Designing a minibinder against a DUF7673 domain-containing protein

The target is a DUF7673 domain-containing protein from Methylococcaceae.

Target sequence: MAAYDPADTHEEDRNQAVNEFLHRLNAFDAERQSALEAGVPALGRLAKIAGGDTGQASKVRRFLLGLYNGPRFPFVLTELRGLDKQLFEDCMSVLRLDARATIKEVHQYFTNGSDLFEKWAKLESKR

Starting binder, the first reference: NKKKALTKEEMRKYYEFLNKFKSILLKALKVKDKDKKKEFIKQLEDILDSFKDLGDEDVEQMERIIRDLVKDN

This is the structural model for those sequences.
């Protein structure tokens, strides 16, 4: 007999391990669903702003480009300080979507998303 | 330089393996035929082996679950 075998625990401990596993998996699913529910509409609102010609639009484009391709488009986090409140909250929802929910890249939520993001990149490269 | 964050594709596989483990675990808990239960336990072991390359947080828990199933069969 091995000196230690966790499988020798009694039935309450065995059911506890299964229940803990199922609880963790259900928590992952709940987090993903919450992030999708808030984040997909927020991403849509940000995309509408990103096409504009204001300073807010430029900050939103740079934020989304940073998620799309961080090495090409490094984003300065302190730019978030300058966003109107609703735009800031939408950026937070999109961060949760991208980091916690997703098997998609940010541009993959849009039909022809690569074309859209590269159009934004061109707008930012006009220097 | 060997440690890096999982890509989104790797995260997708991680969640797929967790859900597959759950599905087969529920079958193993319900089945009464010892030979069928042994087949499910083997499948759980195979999933765990594939999973070890993607994450380590759940490995101990999955190993304990498998050991409990073997003991009870």
């Amino acid at each position: 007999m091995a000196a230690y075998d966790p499988a020798d625990t009694h039935e309450e401990d065995r059911n506890q391990a299964v229940n803990e596993f199922l609880h963790r998996l259900n928590a992952f699913d709940a987090e993903r669903q919450s992030a999708l529910e808030a984040g997909v509409p927020a991403l849509g609102r940000l995309a509408k702003i990103a096409g504009g010609d204001t300073g807010q639009a430029s900050k939103v484009r740079r934020f989304l480009l940073g998620l799309y391709n961080g090495p090409r488009f490094p984003f300065v986090l302190t730019e978030l300080r300058g966003l109107d409140k609703q735009l800031f909250e939408d950026c937070m929802s999109v961060l949760r979507l991208d980091a916690r929910a997703t098997i998609k890249e940010v541009h993959q939520y849009f039909t022809n998303g690569s074309d859209l993001f590269e159009k934004w990149a061109k707008l930012e490269s006009k220097r | 330089n060997k440690k890096k964050a999982l890509t989104k594709e790797e995260m997708r596989k991680y969640y797929e393996f967790l859900n597959k483990f759950k599905s087969i675990l529920l079958k193993a808990l319900k089945v009464k035929d010892k030979d069928k239960k042994k087949e499910f336990i083997k499948q759980l072991e195979d999933i765990l082996d594939s999973f070890k390359d993607l994450g380590d947080e759940d490995v101990e828990q999955m190993e304990r679950i498998i050991r409990d199933l073997v003991k009870d069969n």

All structures and effects described here are computational predictions about the interface, and none has been measured.

1. Q: Binder K71, in helix 3, has no consistent contact with the target. What does K to R at position 71 do?
A: Predicted binding is about the same, so the reference stays. R71 lies near target R14, a like charge that offers no attraction.

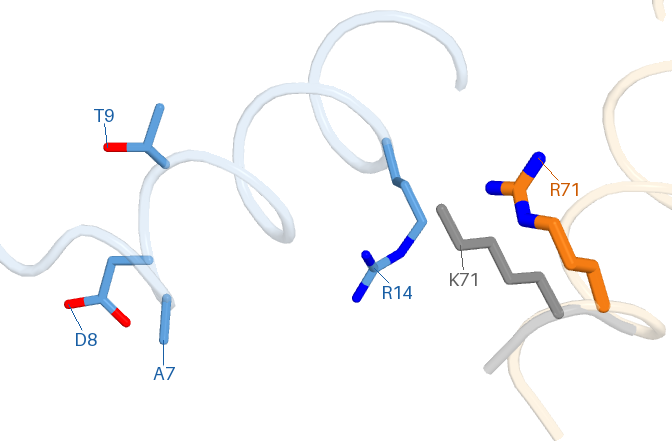
K to R at position 71 near target R14, with the old side chain gray, the new one orange and target residues blue. Dashes in these pictures mark polar contacts in a single prediction; the text goes by what most predictions agree on, which may be fewer bonds.

2. Q: Binder L18 rests against target F21 and L25, and binder Q61 also meets target F21. What follows from L to H at position 18 with Q to E at position 61?
A: The pair is predicted to impair binding and is dropped. No reliable placement emerges. More polar side chains may suit this hydrophobic patch poorly, but neither edit can be singled out.

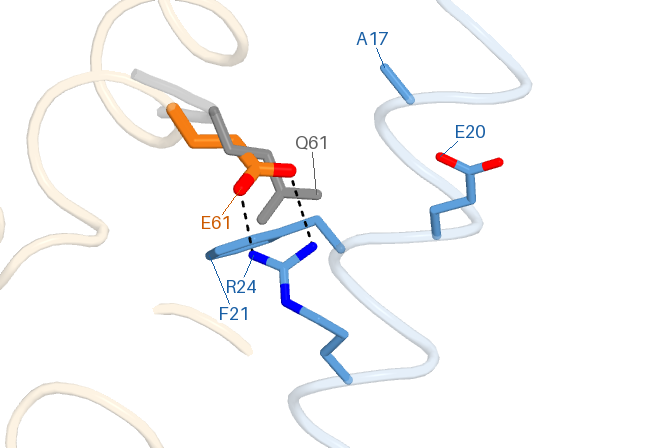
Q to E at position 61, with target A17, E20, F21 and R24.

3. Q: Binder D58, in a loop, forms a salt bridge with target R24. What about D to I at position 58?
A: Modelled binding hardly changes, and the reference stands. I58 lies against target F21 and R24, perhaps offsetting the loss of the salt bridge and of binder L18's contact with target F21.

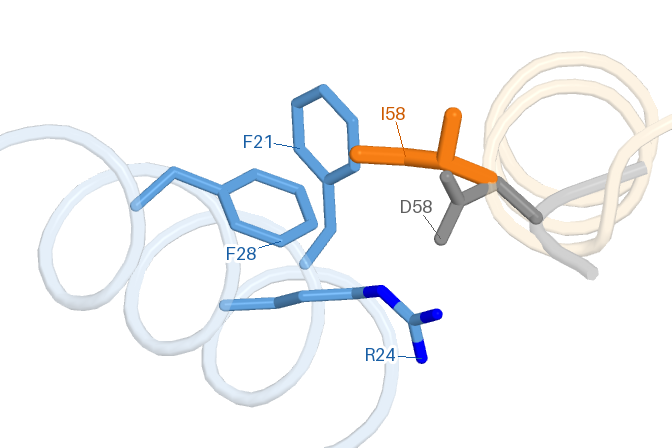
D to I at position 58, with target F21, R24 and F28.

4. Q: Binder F21, in helix 1, meets the target's own F21. How does F to L at position 21 fare?
A: It is predicted to impair binding, so phenylalanine stays. The variant cannot be placed with confidence. Since leucine is also hydrophobic, the ring's size or flat shape probably matters.

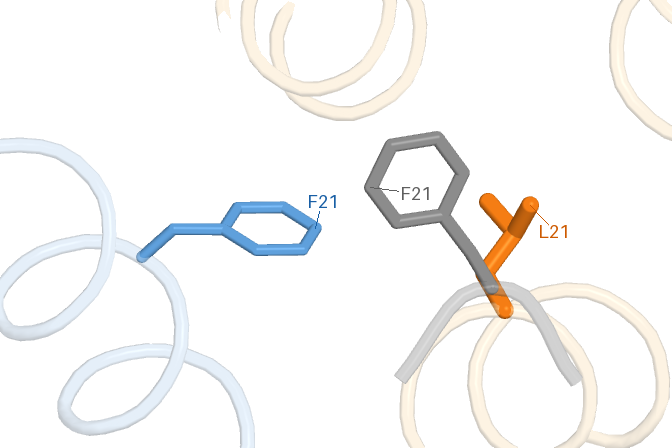
F to L at binder position 21, with target F21.

5. Q: Binder L25 touches target V18 and F21, while binder D58 pairs with target R24. What happens with L to P at position 25 and D to V at position 58?
A: This variant is predicted to impair binding greatly and is discarded. Its placement is uncertain. Proline is the likelier cause, since it disrupts helices and the similar isoleucine is tolerated at position 58 in this reference.

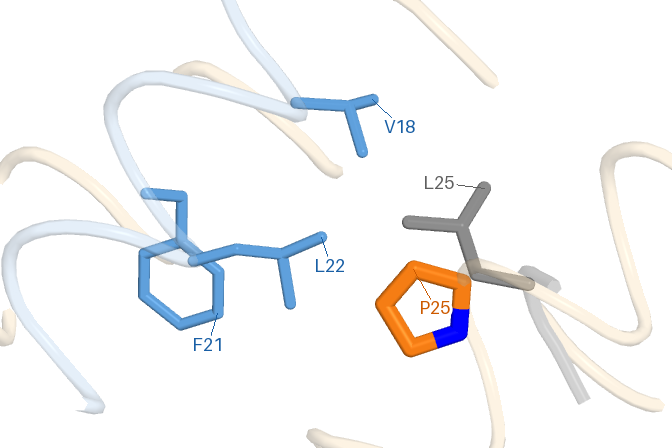
L to P at position 25, with target V18, F21 and L22.

6. Q: Binder N19, in helix 1, only grazes target L25 and D29. What does N to H at position 19 bring?
A: The edit is predicted to improve binding, and this variant becomes the reference. H19 sits against target L25 and hydrogen-bonds to target D29. Its polar ring seems suited to a spot where hydrophobic and charged surfaces meet.

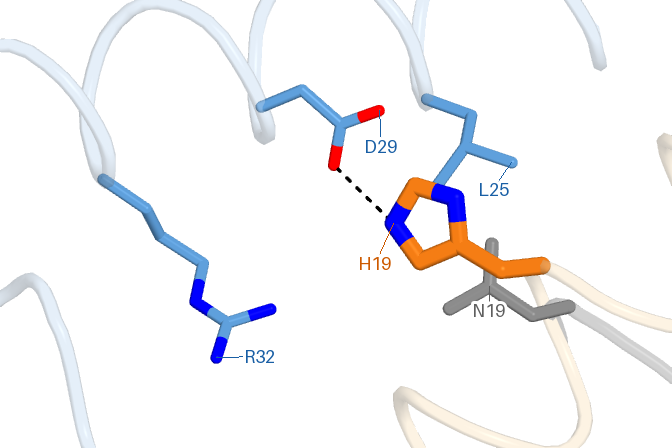
N to H at position 19, with target L25, D29 and R32.

7. Q: Binder Y15 lies against target F28 and R32, and binder D68 brushes target R14. What of Y to N at position 15 with D to K at position 68?
A: Together they are predicted to impair binding, and neither is kept. N15 retains target F28 and hydrogen-bonds to target T102, K68 bonds to the backbone of target R14, and binder H19 loses target L25. Lost packing or lysine's charge beside arginine could be responsible.

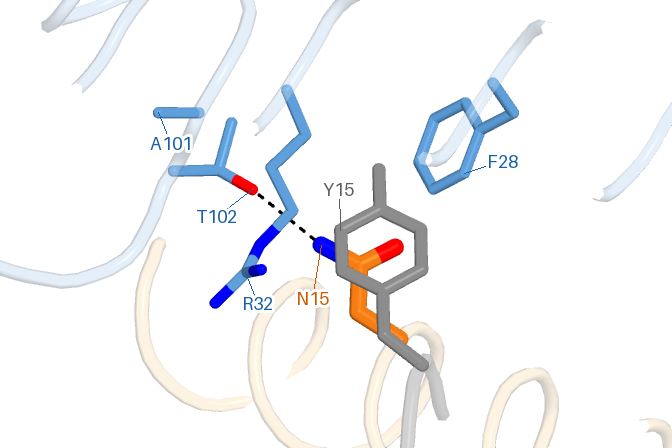
Y to N at position 15, with target F28, R32 and T102.

8. Q: Binder K8 forms a salt bridge with target D98 and hydrogen-bonds to the target backbone at D98 and K104. Binder L25 covers target V18 and F21. How do K to R at position 8 and L to K at position 25 fare?
A: They are predicted to impair binding severely, so the reference holds. No dependable complex emerges, plausibly because lysine brings a charge onto a hydrophobic patch.

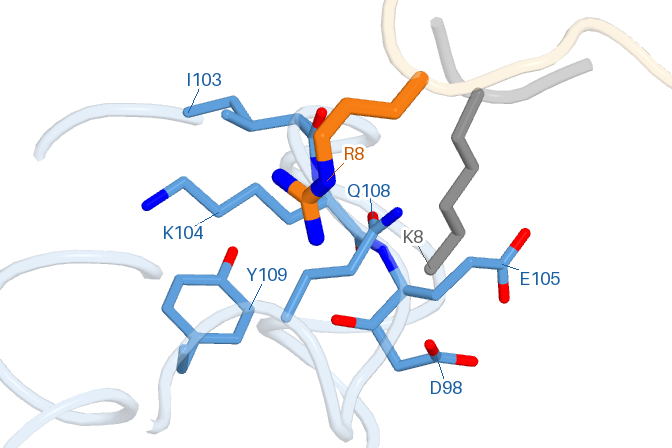
K to R at position 8, overlaid on the earlier design's pose, with target D98, K104 and E105.

9. Q: From those same contacts, what if K to R at position 8 comes with L to Q at position 25?
A: This pair too is predicted to impair binding greatly and is dropped. Placement is again uncertain. Even a neutral polar residue may be unable to replace leucine, although the arginine shared by both variants could contribute.

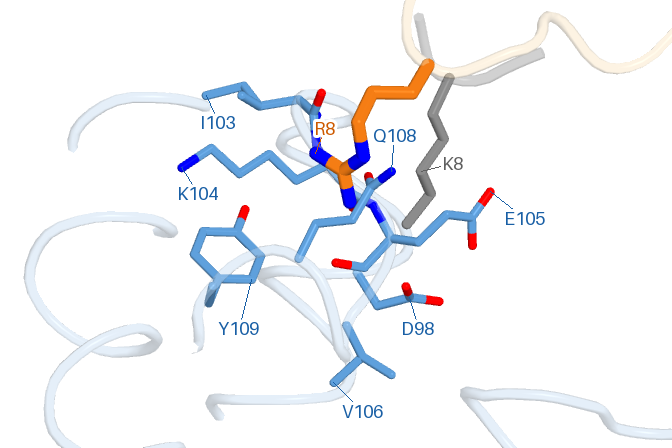
K to R at position 8 in this variant, overlaid on the earlier design's pose, with target D98, K104 and V106.

10. Q: Binder Y15 contacts target F28 and R32. What does Y to S at position 15 do alone?
A: Expected binding stays level, and the reference is unchanged. S15 touches target F28 and hydrogen-bonds to target R32, while binder M11 and Y14 reach target T102 and F28, respectively. These contacts may compensate for the missing ring.

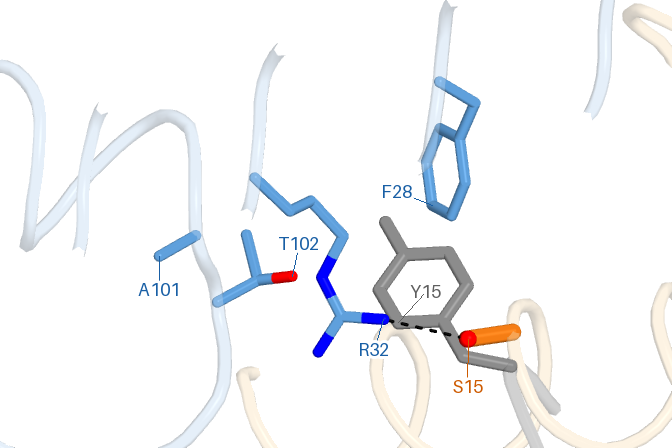
Y to S at position 15, with target F28, R32 and T102.

11. Q: Binder K8 and D72 form salt bridges with target D98 and R14, respectively, while binder K71 has no regular partner. What comes of K to P at position 8, K to A at position 71 and D to L at position 72?
A: The trio is predicted to improve binding greatly, giving a new reference. P8 nestles against the target loop from T102 to E105, L72 lies against target R14, and A71 stays free. Binder M11 gains target T102. Close nonpolar packing may outweigh both lost salt bridges, but the credit cannot be divided.

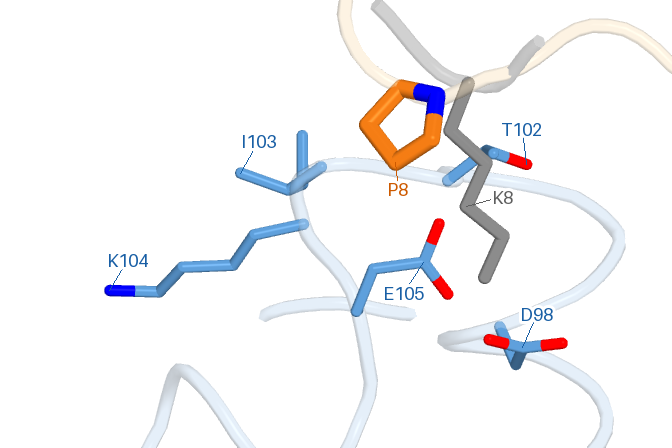
K to P at position 8, with target D98 and T102 to E105.

12. Q: Binder L26 grazes target L22, binder D58 pairs with target R24, and binder D68 touches target R14. What about L to F at position 26, D to R at position 58 and D to N at position 68?
A: The combination is predicted to impair binding and is set aside. F26 meets target L22, R58 hydrogen-bonds to target T102 and the target backbone at A99 and R100, and N68 only brushes target A17. Binder L18 and Q61 both lose target F21, suggesting a shift that costs hydrophobic packing.

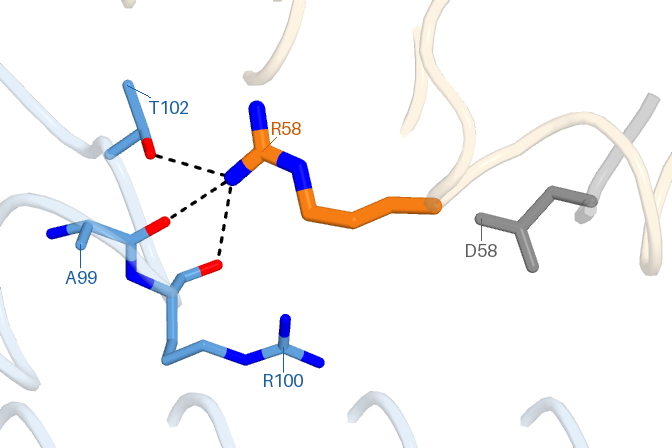
D to R at position 58, with the old binder overlaid on the new pose, beside target A99, R100 and T102.

13. Q: Binder H19 engages target L25 and D29, and binder K22 lies along target L22 and L25. What follows from H to Q at position 19 and K to I at position 22?
A: These edits are predicted to impair binding sharply, and the reference remains. I22 adds target F21, but Q19 has no lasting contact. Losing histidine's interactions is a likely cause, consistent with variant 6, though isoleucine may share the blame.

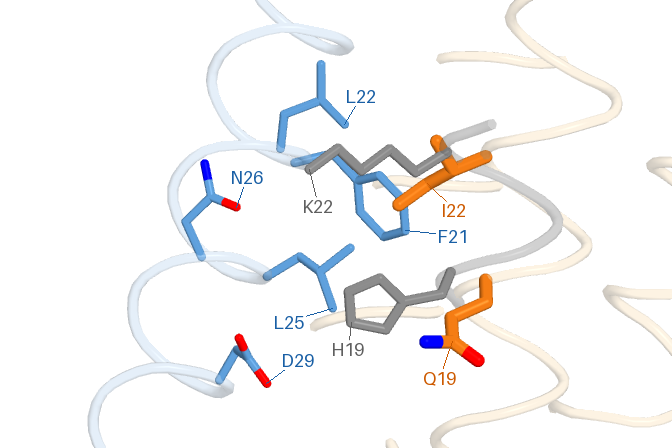
H to Q at position 19 and K to I at position 22, with target F21, L22, L25 and D29.

14. Q: In helix 3, binder M62 touches target F21, and binder V70 has no stable target contact. How do M to Q at position 62 and V to R at position 70 fare?
A: They are predicted to improve binding, and both enter the reference. Q62 only skims target F21, and R70 finds no partner. Binder K22 gains target F21 and binder R64 gains target A17, but other contacts go, including binder D58's salt bridge. The contacts do not clearly explain the gain.

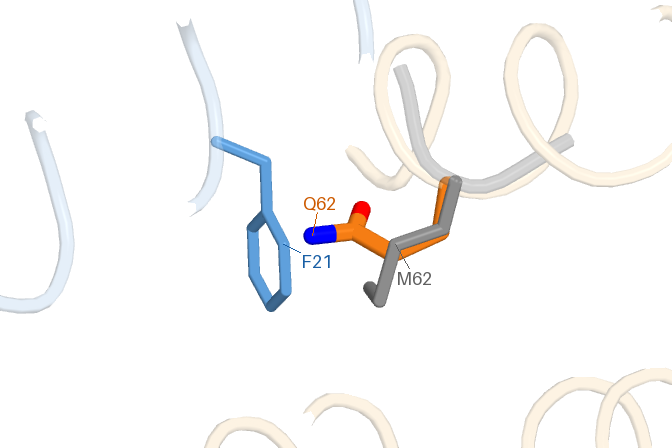
M to Q at position 62, with target F21.

15. Q: Binder F21, L25 and I65 all touch target F21, and the latter two also reach target V18. What happens with F to Y at position 21, L to K at position 25 and I to Q at position 65?
A: The set is predicted to impair binding heavily and is discarded. No trustworthy placement results, probably because all three edits put polar groups against nonpolar surface.

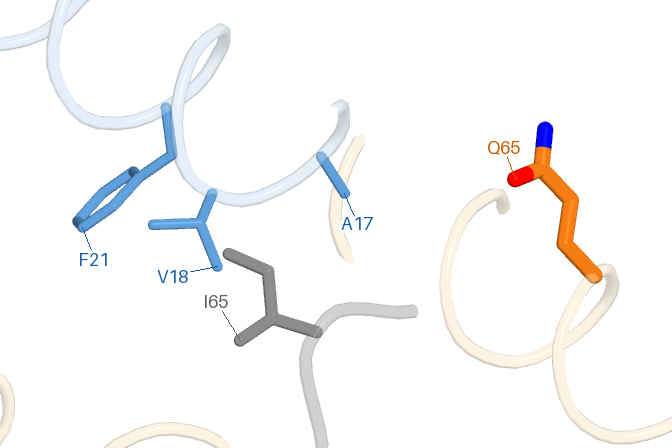
I to Q at position 65, overlaid on the earlier design's pose, with target A17, V18 and F21.

16. Q: Binder D58 now lacks a consistent target contact. What does D to I at position 58 do here?
A: This time it is predicted to impair binding, so aspartate stays. Binder I58 and Q62 settle against target F21, while binder Q61 loses it. That exchange offers no clear explanation, but the contrast with variant 3 suggests that the effect depends on the surrounding sequence.

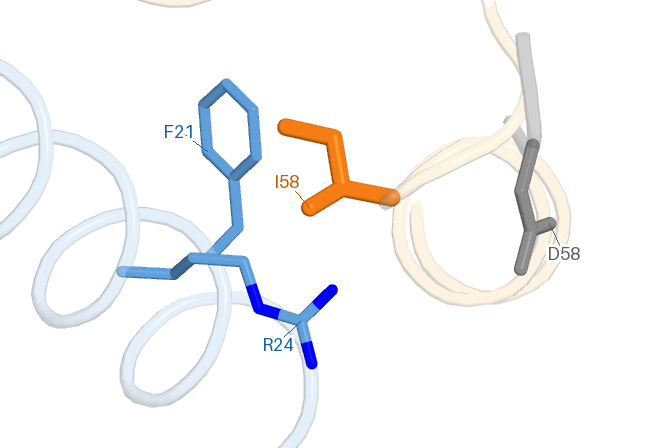
D to I at position 58, with the old binder overlaid on the new pose, beside target F21 and R24.

17. Q: Binder Q61 contacts target F21, and binder D68 grazes target R14 and A17. What about Q to A at position 61 with D to A at position 68?
A: Little changes in predicted binding, and the reference is kept. A61 touches target E20 and F21, and A68 touches target R14, so small side chains appear sufficient here.

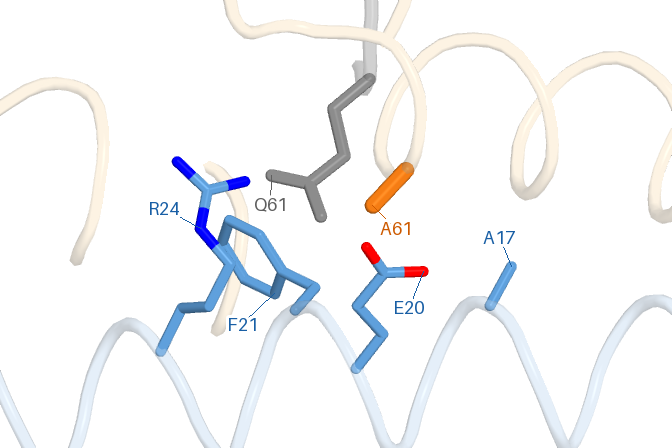
Q to A at position 61, with target A17, E20, F21 and R24.

18. Q: Binder Y15 touches target F28 and R32 and hydrogen-bonds to target D29, while binder D68 skims target R14 and A17. What do Y to F at position 15 and D to N at position 68 do?
A: Computed binding is much the same, so neither is adopted. F15 keeps target F28 and R32 but loses D29, and N68 rests on target R14. The tyrosine hydroxyl seems dispensable.

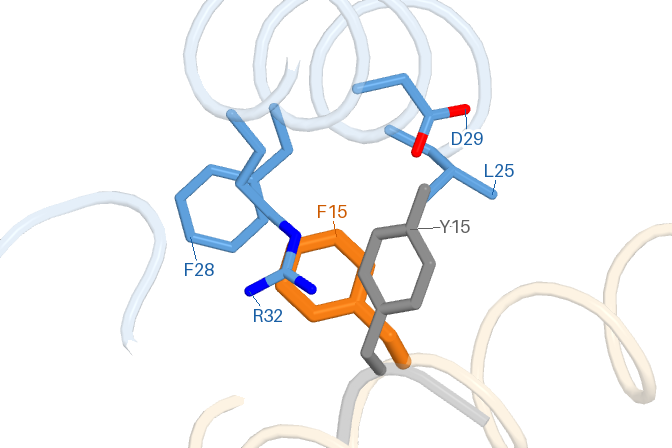
Y to F at position 15, with target F28, D29 and R32.

The best design is variant 14, which also carries the edits of variants 6 and 11. Its interface is confidently modelled, and it is predicted to bind far better than the start.

Final sequence: NKKKALTPEEMRKYYEFLHKFKSILLKALKVKDKDKKKEFIKQLEDILDSFKDLGDEDVEQQERIIRDLRALN

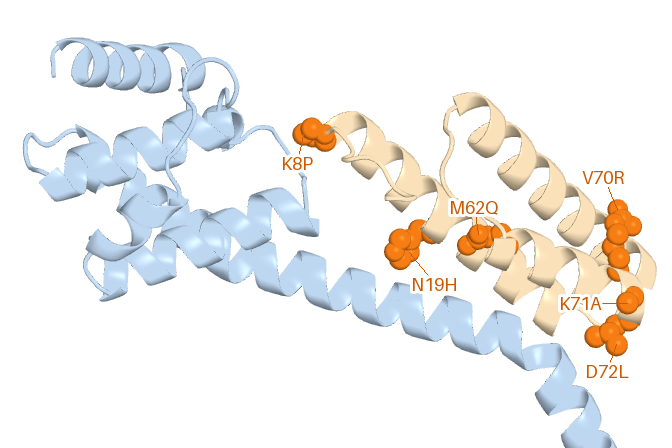
The final complex, with the target pale blue, the binder pale orange and side chains that differ from the start as orange spheres.

What does this target want from a binder? The predictions favor hydrophobic cover for target V18, F21 and L25, supplied by an aromatic ring at binder position 21 and aliphatic side chains at 18, 25 and 65, with binder K22 alongside. They favor histidine at binder position 19, spanning target L25 and D29. Binder P8 against the target loop and binder L72 against target R14 are favored as a group with binder A71, as is the pair of binder Q62 and R70. Binder positions 15, 61 and 68 accept some smaller side chains.

The predictions argue against leucine at binder position 21, and against variants with proline or polar residues at 25. They also discourage giving up binder H19, or gaining contacts at position 58 while neighbors lose their hold on target F21.